# Antibody Fv variants against a TlpA disulfide reductase family protein

The surface this Fv covers is mostly loops and adjoining helices, with an exposed tryptophan, proline and tyrosine, an acidic loop and several lysines. It belongs to a TlpA disulfide reductase family protein from Gammaproteobacteria. Every structure and outcome here is computed, and none has been tested at the bench.

Target sequence: MQALFKTFIILFALTLSFSMTAADRTAKDFTLPTLDGATITLSEYKDQAVVLVFWATWCPYCKKLLPGIERLHQTYGEKGLKVIAINVMEDGDPAAYIKQHNYSFSVALKGDSIMNNFMVPATPTIAILSKNNQWHDHLNLSDPNSLKLENSIRTAMGLDKLEKSED

Starting Fv: VH: EVQLVQSGAEVKKPGASVKVSCKASGYTFTDHFIHWVRQAPGQGLEWIGGINIGNGETFYRRKFQGRVTMTADTSTSTVYMELSSLRSEDTAVYYCARRGEYIGAFAYWGQGTLVTVSS VL: DVQVTQSPSSLSASVGDRVTITCRSSESPLDEEDDNFVSWYLHKPGKAPQLLIYENSDRLSGVPDRFSGSGSGTDFTLTISSLQPEDFATYYCQQELNLPATFGQGTKVEIK

Here is the predicted structure of the unmutated complex.
């Protein structure tokens, strides 16, 4: 009786699982203006993985990262990735900057109001969401060729991780 | 041409407050942050903080938190920095500064305002 | 907080000398980047600071080409290839992180 009771207690403790509701892991919705005078609303992209990149034109780390974000946008866009660059802390001309660099990902303006909701202490910050706008990853990096970043995006999309060639 | 023009020199007693102004011209005032930097006699440059003019958010170096207040008046294109509970070590030249276009560094500076704290 | 340390604190030099000032910044807080970005300023008494170099090596328009910046990781260098009379001043490096912006202690370049 006591041995069986102790076994059930240990087994019960080992089978305790953390239960989180979808709402607990759902990123807060937002609507922001875009470069072309329209709006973008996060909840419109519930059916796909979303990458949010918080950036400013004067941020040297952002300037280093953004070419890689464009490459990932081009590579994974047809496979269902949505990339949104969210302009924050801006004191330049983001429209001119985007045009000058021929970036094709979506750009949202006036993102300062959502920085706290996405835990953005500085730029660049990358928030990666899976389907139904579920939090997948949160990264602070500037390497445009980051395998960590690409594999986080791939796993958010349900794809296998890339492995680096030994050559 | 971007210009930052500051208010004149101030003499204050310990425990008082000082409010320095910085009037901006030559650009869209609400599109850029204004930062404040000081230099005490015989010391280097020290960043104090700044203000996002577009949304009014301020960001202060921890050393000045609780003693500094930055505000902006968009109708006059003027930023104010108020420093309270003044000490003799607050004697310095105070500069306002703005980043360059697409540059993280301060390309534009006011002429400086000497604040002297003496008993 | 990101720390920035300059050396030397002062130096004496003659017109025509090659001058080298170093700046060491804290490691970047970013996950995969160990390089920092620094800018360099010239400051004379009674004048506002002047930006010379940004993003480690980019010369601001109008700055003479005798000023050059270099370095990577956490170690950066300002070089004045042939010192001129107007170059006797205090030089500051600044780490170009979002916030807080931090300056080095300064390097005073004095006439010998």
């Amino acid at each position: 009786m006591q041995a069986l009771f102790k076994t059930f207690i240990i087994l019960f403790a080992l089978t305790l699982s953390f239960s989180m509701t979808a709402a607990d892991r759902t990123a807060k919705d937002f609507t922001l203006p875009t470069l072309d005078g329209a709006t973008i609303t996060l909840s419109e992209y519930k059916d796909q993985a979303v990458v949010l990149v918080f950036w400013a034109t004067w941020c040297p780390y952002c300037k280093k990262l953004l070419p890689g974000i464009e490459r990932l946008h081009q590579t994974y866009g047809e496979k269902g990735l949505k990339v949104i660059a969210i302009n924050v802390m801006e004191d330049g001309d983001p429209a001119a900057y985007i045009k000058q660099h021929n970036y094709s990902f979506s750009v949202a303006l006036k993102g300062d109001s959502i920085m706290n909701n996405f835990m953005v202490p500085a730029t660049p910050t990358i928030a990666i969401l899976s389907k139904n706008n579920q939090w997948h990853d949160h990264l602070n990096l500037s390497d445009p060729n980051s395998l960590k970043l690409e594999n986080s995006i791939r796993t958010a999309m349900g794809l296998d991780k890339l492995e680096k060639s030994e050559d | 041409e971007v210009q930052l023009v500051q208010s004149g020199a101030e003499v204050k007693k310990p425990g008082a407050s000082v409010k320095v102004s910085c009037k901006a011209s030559g650009y869209t005032f609400t599109d850029h942050f204004i930062h404040w930097v000081r230099q005490a006699p015989g010391q280097g440059l020290e960043w104090i903080g700044g203000i996002n003019i577009g949304n009014g958010e301020t960001f202060y170096r921890r050393k000045f938190q609780g003693r500094v207040t930055m505000t902006a008046d968009t109708s006059t294109s003027t930023v104010y920095m108020e420093l309270s509970s003044l000490r003799s070590e607050d004697t310095a030249v105070y500069y306002c500064a703005r980043r360059g276009e697409y540059i993280g560094a301060f390309a534009y500076w006011g002429q400086g305002t000497l604040v002297t704290v003496s008993s | 907080d990101v720390q920035v340390t300059q050396s030397p604190s002062s130096l004496s030099a003659s017109v025509g000398d090659r001058v080298t000032i170093t700046c060491r910044s804290s490691e970047s807080p970013l996950d995969e980047e160990d390089d920092n970005f620094v800018s360099w300023y010239l400051h004379k008494p009674g004048k506002a600071p002047q930006l010379l170099i940004y993003e480690n090596s980019d010369r601001l328009s109008g700055v003479p080409d005798r000023f050059s910046g270099s370095g990577s990781g956490t170690d950066f260098t300002l070089t004045i290839s042939s010192l001129q009379p107007e170059d006797f001043a205090t030089y500051y490096c600044q780490q170009e992180l979002n916030l807080p912006a931090t300056f080095g202690q300064g390097t005073k370049v004095e006439i010998k």

Numbering is sequential along each chain. Binder residues are marked heavy or light, and all others belong to the target. At the start, the heavy chain covers Trp58 and the loop around Asp91, while the light chain covers Pro60, Tyr61 and the loop around Asn140.

## Trial 1: light P29F/N36G

In CDR-L1, light Pro29 has no lasting target contact, and light Asn36 hydrogen-bonds to Tyr61. The predicted effect is positive, and this variant becomes the current lead. Light Phe29 rests against Ala122 and Asn140, light Gly36 only grazes Tyr61, and light Asp31 gains a hydrogen bond to the Asn140 backbone. Added packing may outweigh the lost bond, though neither change is tested alone.

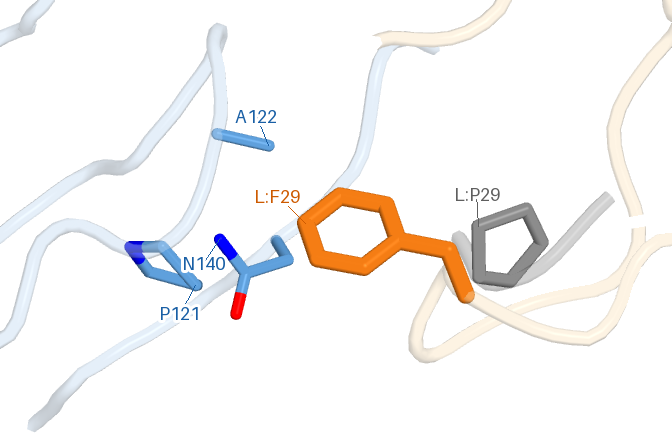
Light P29F, with the old side chain gray, the new one orange, and target Pro121, Ala122 and Asn140 blue. Only one of the repeated predictions is pictured each time, with dashes for its possible hydrogen bonds; only those that persist from model to model count as bonds in the text.

## Trial 2: light D31N/E96M

Light Asp31 holds Asn140 through packing and hydrogen bonds, while light Glu96 in CDR-L3 skims Pro60 and Tyr61. The calculation strongly disfavors the pair. No reliable binding pose emerges, so it is only a guess that the lost negative charges matter.

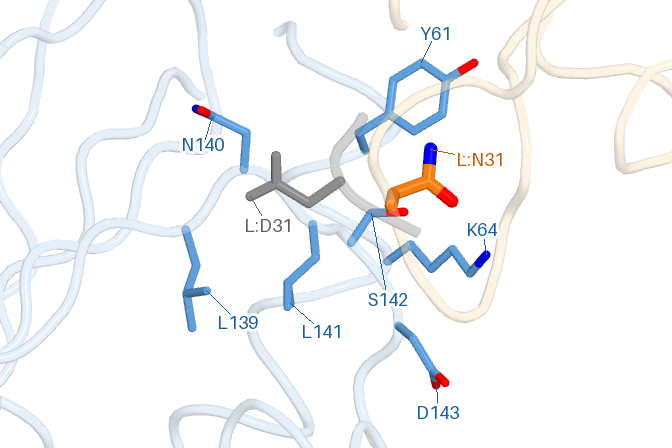
Light D31N laid onto the earlier pose, near target Tyr61, Lys64 and Asn140.

## Trial 3: heavy R99W, light D31T

Heavy Arg99 in CDR-H3 lies against Trp58 and forms a salt bridge with Asp91; light Asp31 bonds to Asn140. This variant underperforms badly in silico. The Fv docks differently, with heavy Trp99 on Tyr61 and Ala122, and light Thr31 on Trp135, His136 and Asp137. Disturbing an anchor on each chain probably undermines the original pose.

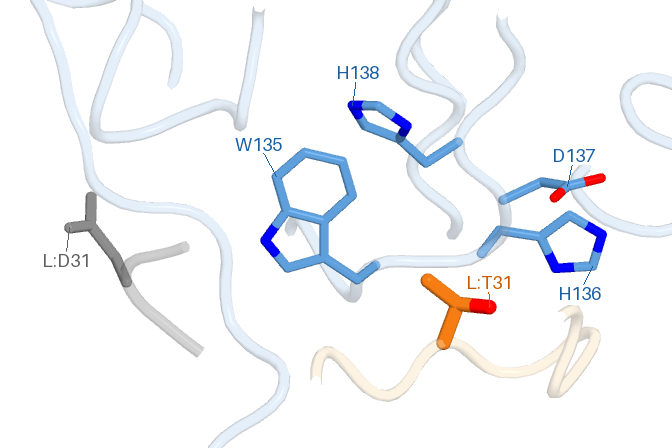
Light D31T near target Trp135, His136 and Asp137, with the old binder laid onto the new pose.

## Trial 4: heavy D31G/F33E

In CDR-H1, heavy Asp31 brushes Asp91 and Gly92, and heavy Phe33 covers Met89, Glu90 and Asp91. The predicted effect is strongly negative, leaving no dependable pose. A carboxylate in place of the ring would plausibly repel this acidic loop, and the glycine may also loosen the CDR.

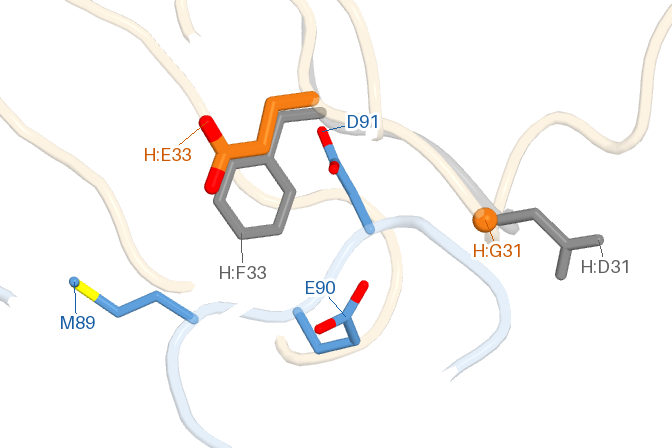
Heavy D31G/F33E laid onto the earlier pose, beside target Met89, Glu90 and Asp91.

## Trial 5: heavy Y102G

Heavy Tyr102 in CDR-H3 touches Thr57 and Tyr97 and hydrogen-bonds to the Asp93 backbone, while its own backbone bonds to Lys63. The predicted effect is about neutral, so the current lead stays. Glycine keeps only the Lys63 bond, suggesting that the ring adds little overall.

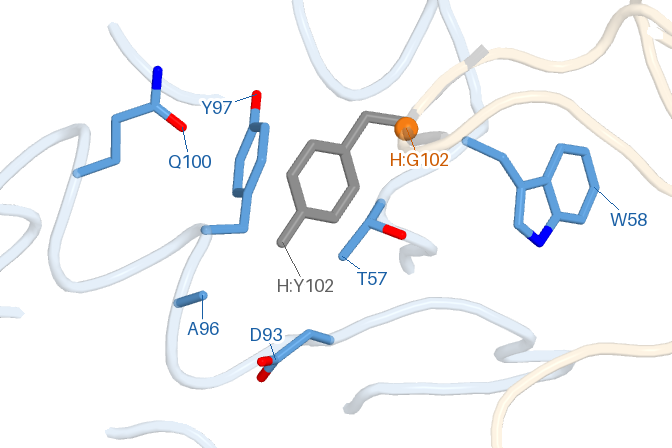
Heavy Y102G near target Thr57, Asp93 and Tyr97.

## Trial 6: heavy Y102R, light E55R

The same heavy tyrosine changes together with light Glu55 in CDR-L2, which sits against Pro60 and pairs with Lys63. The combination is heavily disfavored by the calculation, and the Fv cannot be placed with confidence. Charge reversal beside Lys63 is a likely cause, although tolerance of glycine at heavy 102 does not mean arginine fits there.

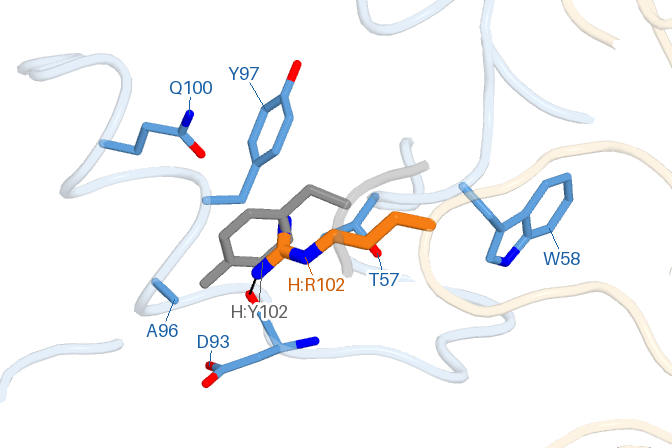
Heavy Y102R with target Thr57, Trp58, Asp93 and Tyr97.

## Trial 7: heavy R99H/G104M

Heavy Arg99 engages Trp58 and Asp91, and heavy Gly104 shares a backbone hydrogen bond with Trp58. In silico, the variant underperforms by a wide margin. No trustworthy pose results. Histidine, short and mostly neutral, probably cannot keep the salt bridge, and methionine may crowd a close backbone approach.

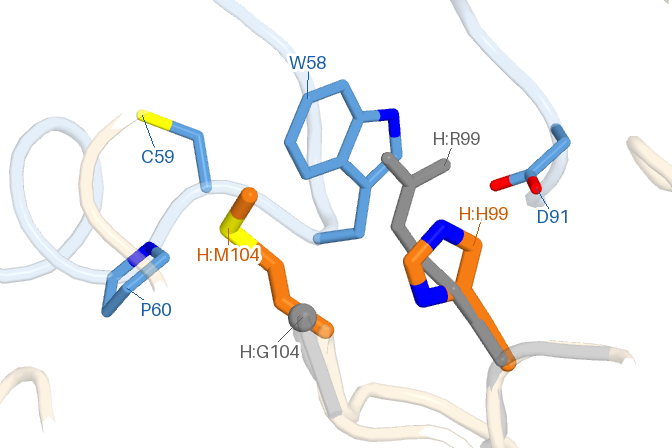
Heavy R99H/G104M laid onto the earlier pose, near target Trp58, Pro60 and Asp91.

## Trial 8: light D34R/L99I

Light Asp34 in CDR-L1 hydrogen-bonds to Ser142, whereas light Leu99 in CDR-L3 makes no persistent contact. The pair outperforms the current lead in silico and is carried forward. Neither new side chain steadily engages the target. However, light Glu33 now touches Tyr61, pairs with Lys64 and bonds to Ser142, while light Phe29 and light Asp31 each give up contact made with Asn140, apart from the latter's backbone bond. Any benefit therefore looks indirect, perhaps through a rearranged CDR-L1.

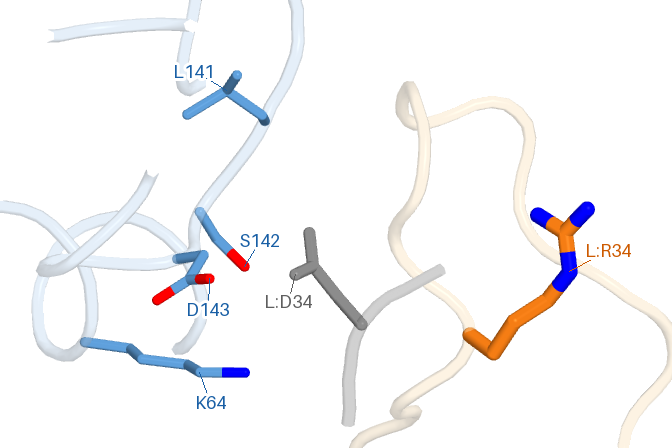
Light D34R near target Lys64, Ser142 and Asp143.

## Trial 9: heavy R99Q, light L30V

Heavy Arg99 spans Trp58 and Asp91, and light Leu30 in CDR-L1 nestles against Tyr61 and Asn140. Here the predicted effect is large and negative. Heavy Gln99 scarcely reaches its partners, and light Val30 loses steady contact. Heavy His32 no longer lies against Asp91, and light Glu33 leaves Tyr61 and Lys64 to sit near the like-charged Asp143. Losing charge and hydrophobic reach together seems to loosen both chains.

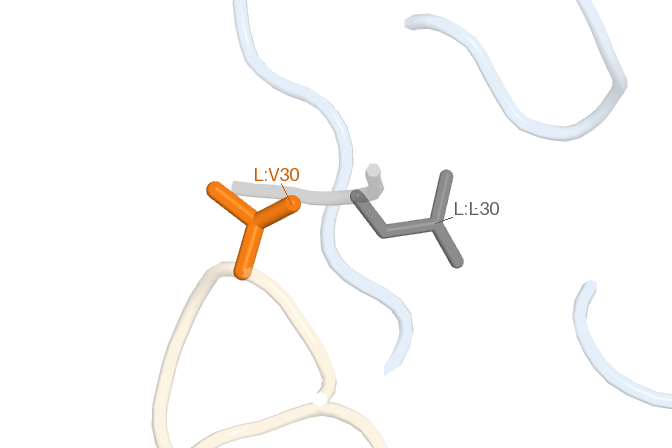
Light L30V, with the old binder laid onto the new pose and no target residue close enough to draw.

## Trial 10: heavy D31K, light E33D

Heavy Asp31 sits at the fringe of Glu90, Asp91 and Gly92; light Glu33 contacts Tyr61, Lys64 and Ser142. The calculation is essentially indifferent, and neither change is kept. Heavy Lys31 stays peripheral, forming no salt bridge. Light Asp33 loses Tyr61 but keeps Lys64 and Ser142, and light Phe29 regains Asn140. The carboxylate appears to matter more than its reach.

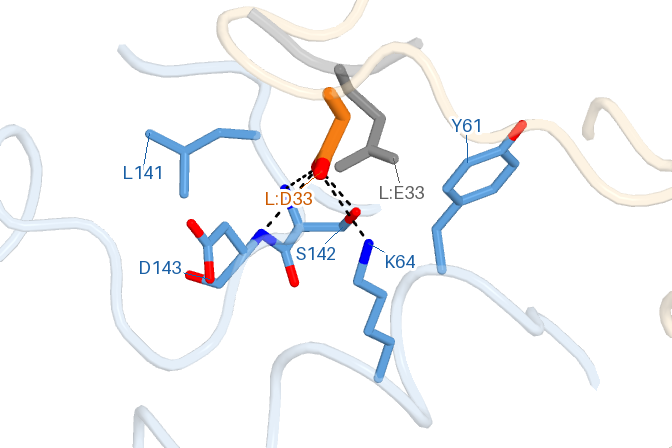
Light E33D beside target Tyr61, Lys64 and Ser142.

## Trial 11: light D31E

In the current lead, light Asp31 meets the target only through a backbone hydrogen bond with Asn140. This change is favored by the calculation and joins the current lead. Light Glu31 keeps that bond, lies against Lys148 and forms a salt bridge with it, probably thanks to its extra methylene. Heavy His32, heavy Phe33 and heavy Arg99 also gain contacts with Asp91, while light Asn98 loses a bond to the Thr123 backbone.

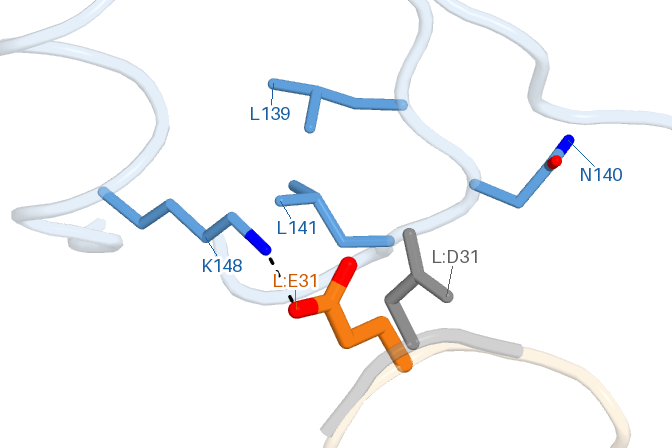
Light D31E near target Asn140 and Lys148.

## Trial 12: heavy N52H, light E55L

Heavy Asn52 in CDR-H2 just reaches Asp112, and light Glu55 contacts Pro60 and Lys63. The variant markedly underperforms in silico. Heavy His52 gains a hydrogen bond to the Glu90 backbone, while light Leu55 keeps Pro60 but loses the Lys63 salt bridge. Alongside trial 6, this suggests that the charge pair matters, though neither trial isolates it.

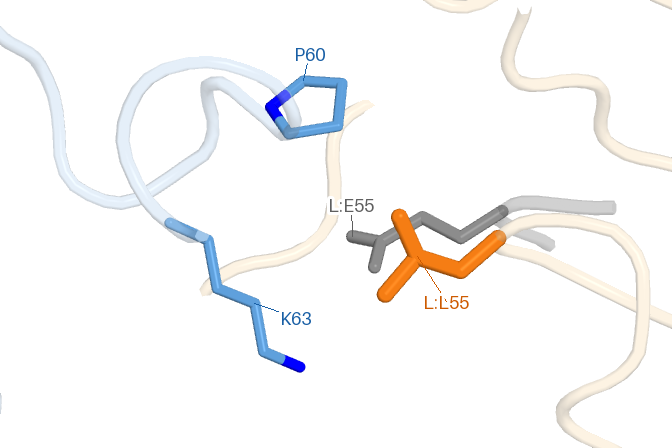
Light E55L beside target Pro60 and Lys63.

## Trial 13: light L30Y/F37W

Light Leu30 sits among Tyr61, Pro124, Asn140 and Leu141, and light Phe37, also in CDR-L1, covers Pro60 and Tyr61. The predicted effect is sharply negative. Light Tyr30 keeps its neighbours and bonds to the Thr123 and Pro124 backbones; light Trp37 bonds to Tyr61 but leaves Pro60. Meanwhile, heavy His32 loses contacts with Asp91, and heavy Phe33 loses Met89. The larger rings may shift the Fv at the heavy chain's expense.

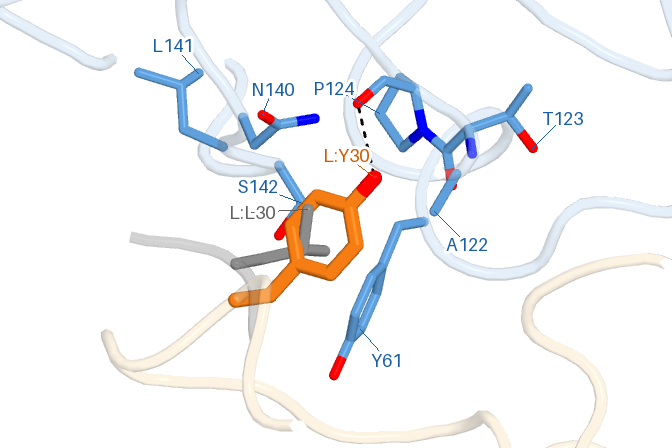
Light L30Y among target Tyr61, Thr123, Pro124 and Leu141.

## Trial 14: light E33Y

Light Glu33 touches Tyr61, pairs with Lys64 and bonds to Ser142. The calculation disfavors this change. Light Tyr33 settles among Tyr61, Pro124, Asn140 and Leu141 and bonds to the Pro124 backbone, while light Leu30 loses Tyr61 and Pro124, and light Phe29 loses Ala122. Although light Asp35 takes over Lys64, the ring seems to compete for a site that is already filled.

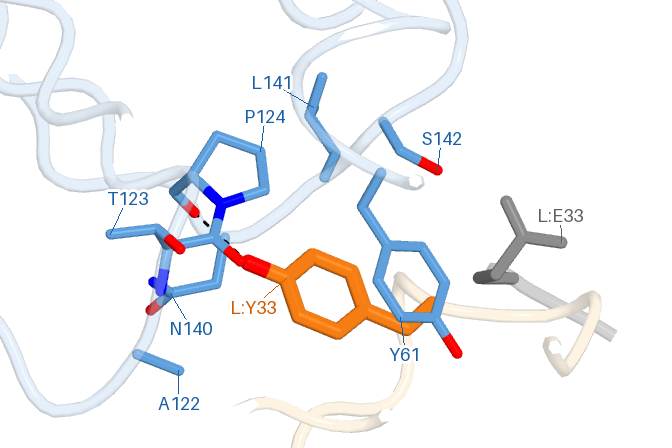
Light E33Y among target Tyr61, Pro124, Asn140 and Leu141.

## Overall best: light P29F/D31E/D34R/N36G/L99I

The variant from trial 11, which includes the changes from trials 1 and 8, ranks highest. It far outperforms the start in silico, and its interface is predicted with confidence.

Final Fv: VH: EVQLVQSGAEVKKPGASVKVSCKASGYTFTDHFIHWVRQAPGQGLEWIGGINIGNGETFYRRKFQGRVTMTADTSTSTVYMELSSLRSEDTAVYYCARRGEYIGAFAYWGQGTLVTVSS VL: DVQVTQSPSSLSASVGDRVTITCRSSESFLEEERDGFVSWYLHKPGKAPQLLIYENSDRLSGVPDRFSGSGSGTDFTLTISSLQPEDFATYYCQQELNIPATFGQGTKVEIK

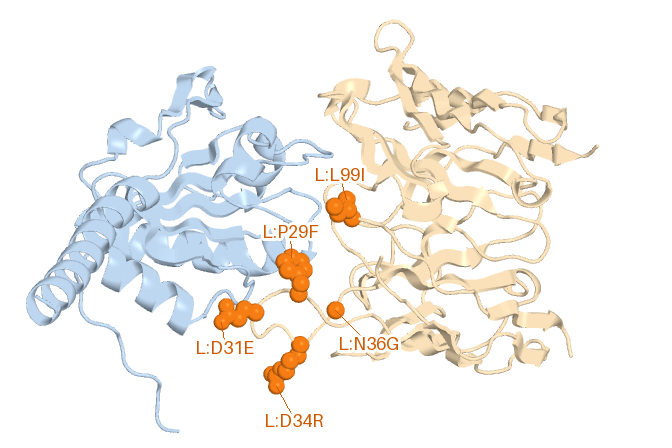
The final complex, with the target pale blue, the binder pale orange and side chains that differ from the start as orange spheres.

## What this target wants from a binder

On the heavy chain, the predictions favor arginine at 99 against Trp58 and Asp91, histidine at 32 and phenylalanine at 33 over the acidic loop, and glycine at 104 beside the Trp58 backbone. The ring at heavy 102 looks dispensable, and heavy 31 appears to tolerate either charge.

On the light chain, they favor leucine at 30 and phenylalanine at 37 around Tyr61, and phenylalanine at 29 on Ala122 together with glycine at 36. Acidic side chains suit the target's lysines: light Glu55 for Lys63, glutamate or aspartate at light 33 for Lys64, and the longer glutamate at light 31 for Lys148.

The calculations disfavor variants that remove these charge pairs, put an acid at heavy 33, shorten light Leu30 or crowd larger aromatics around Tyr61. Most of that evidence comes from paired changes, so the role of each single position remains an inference.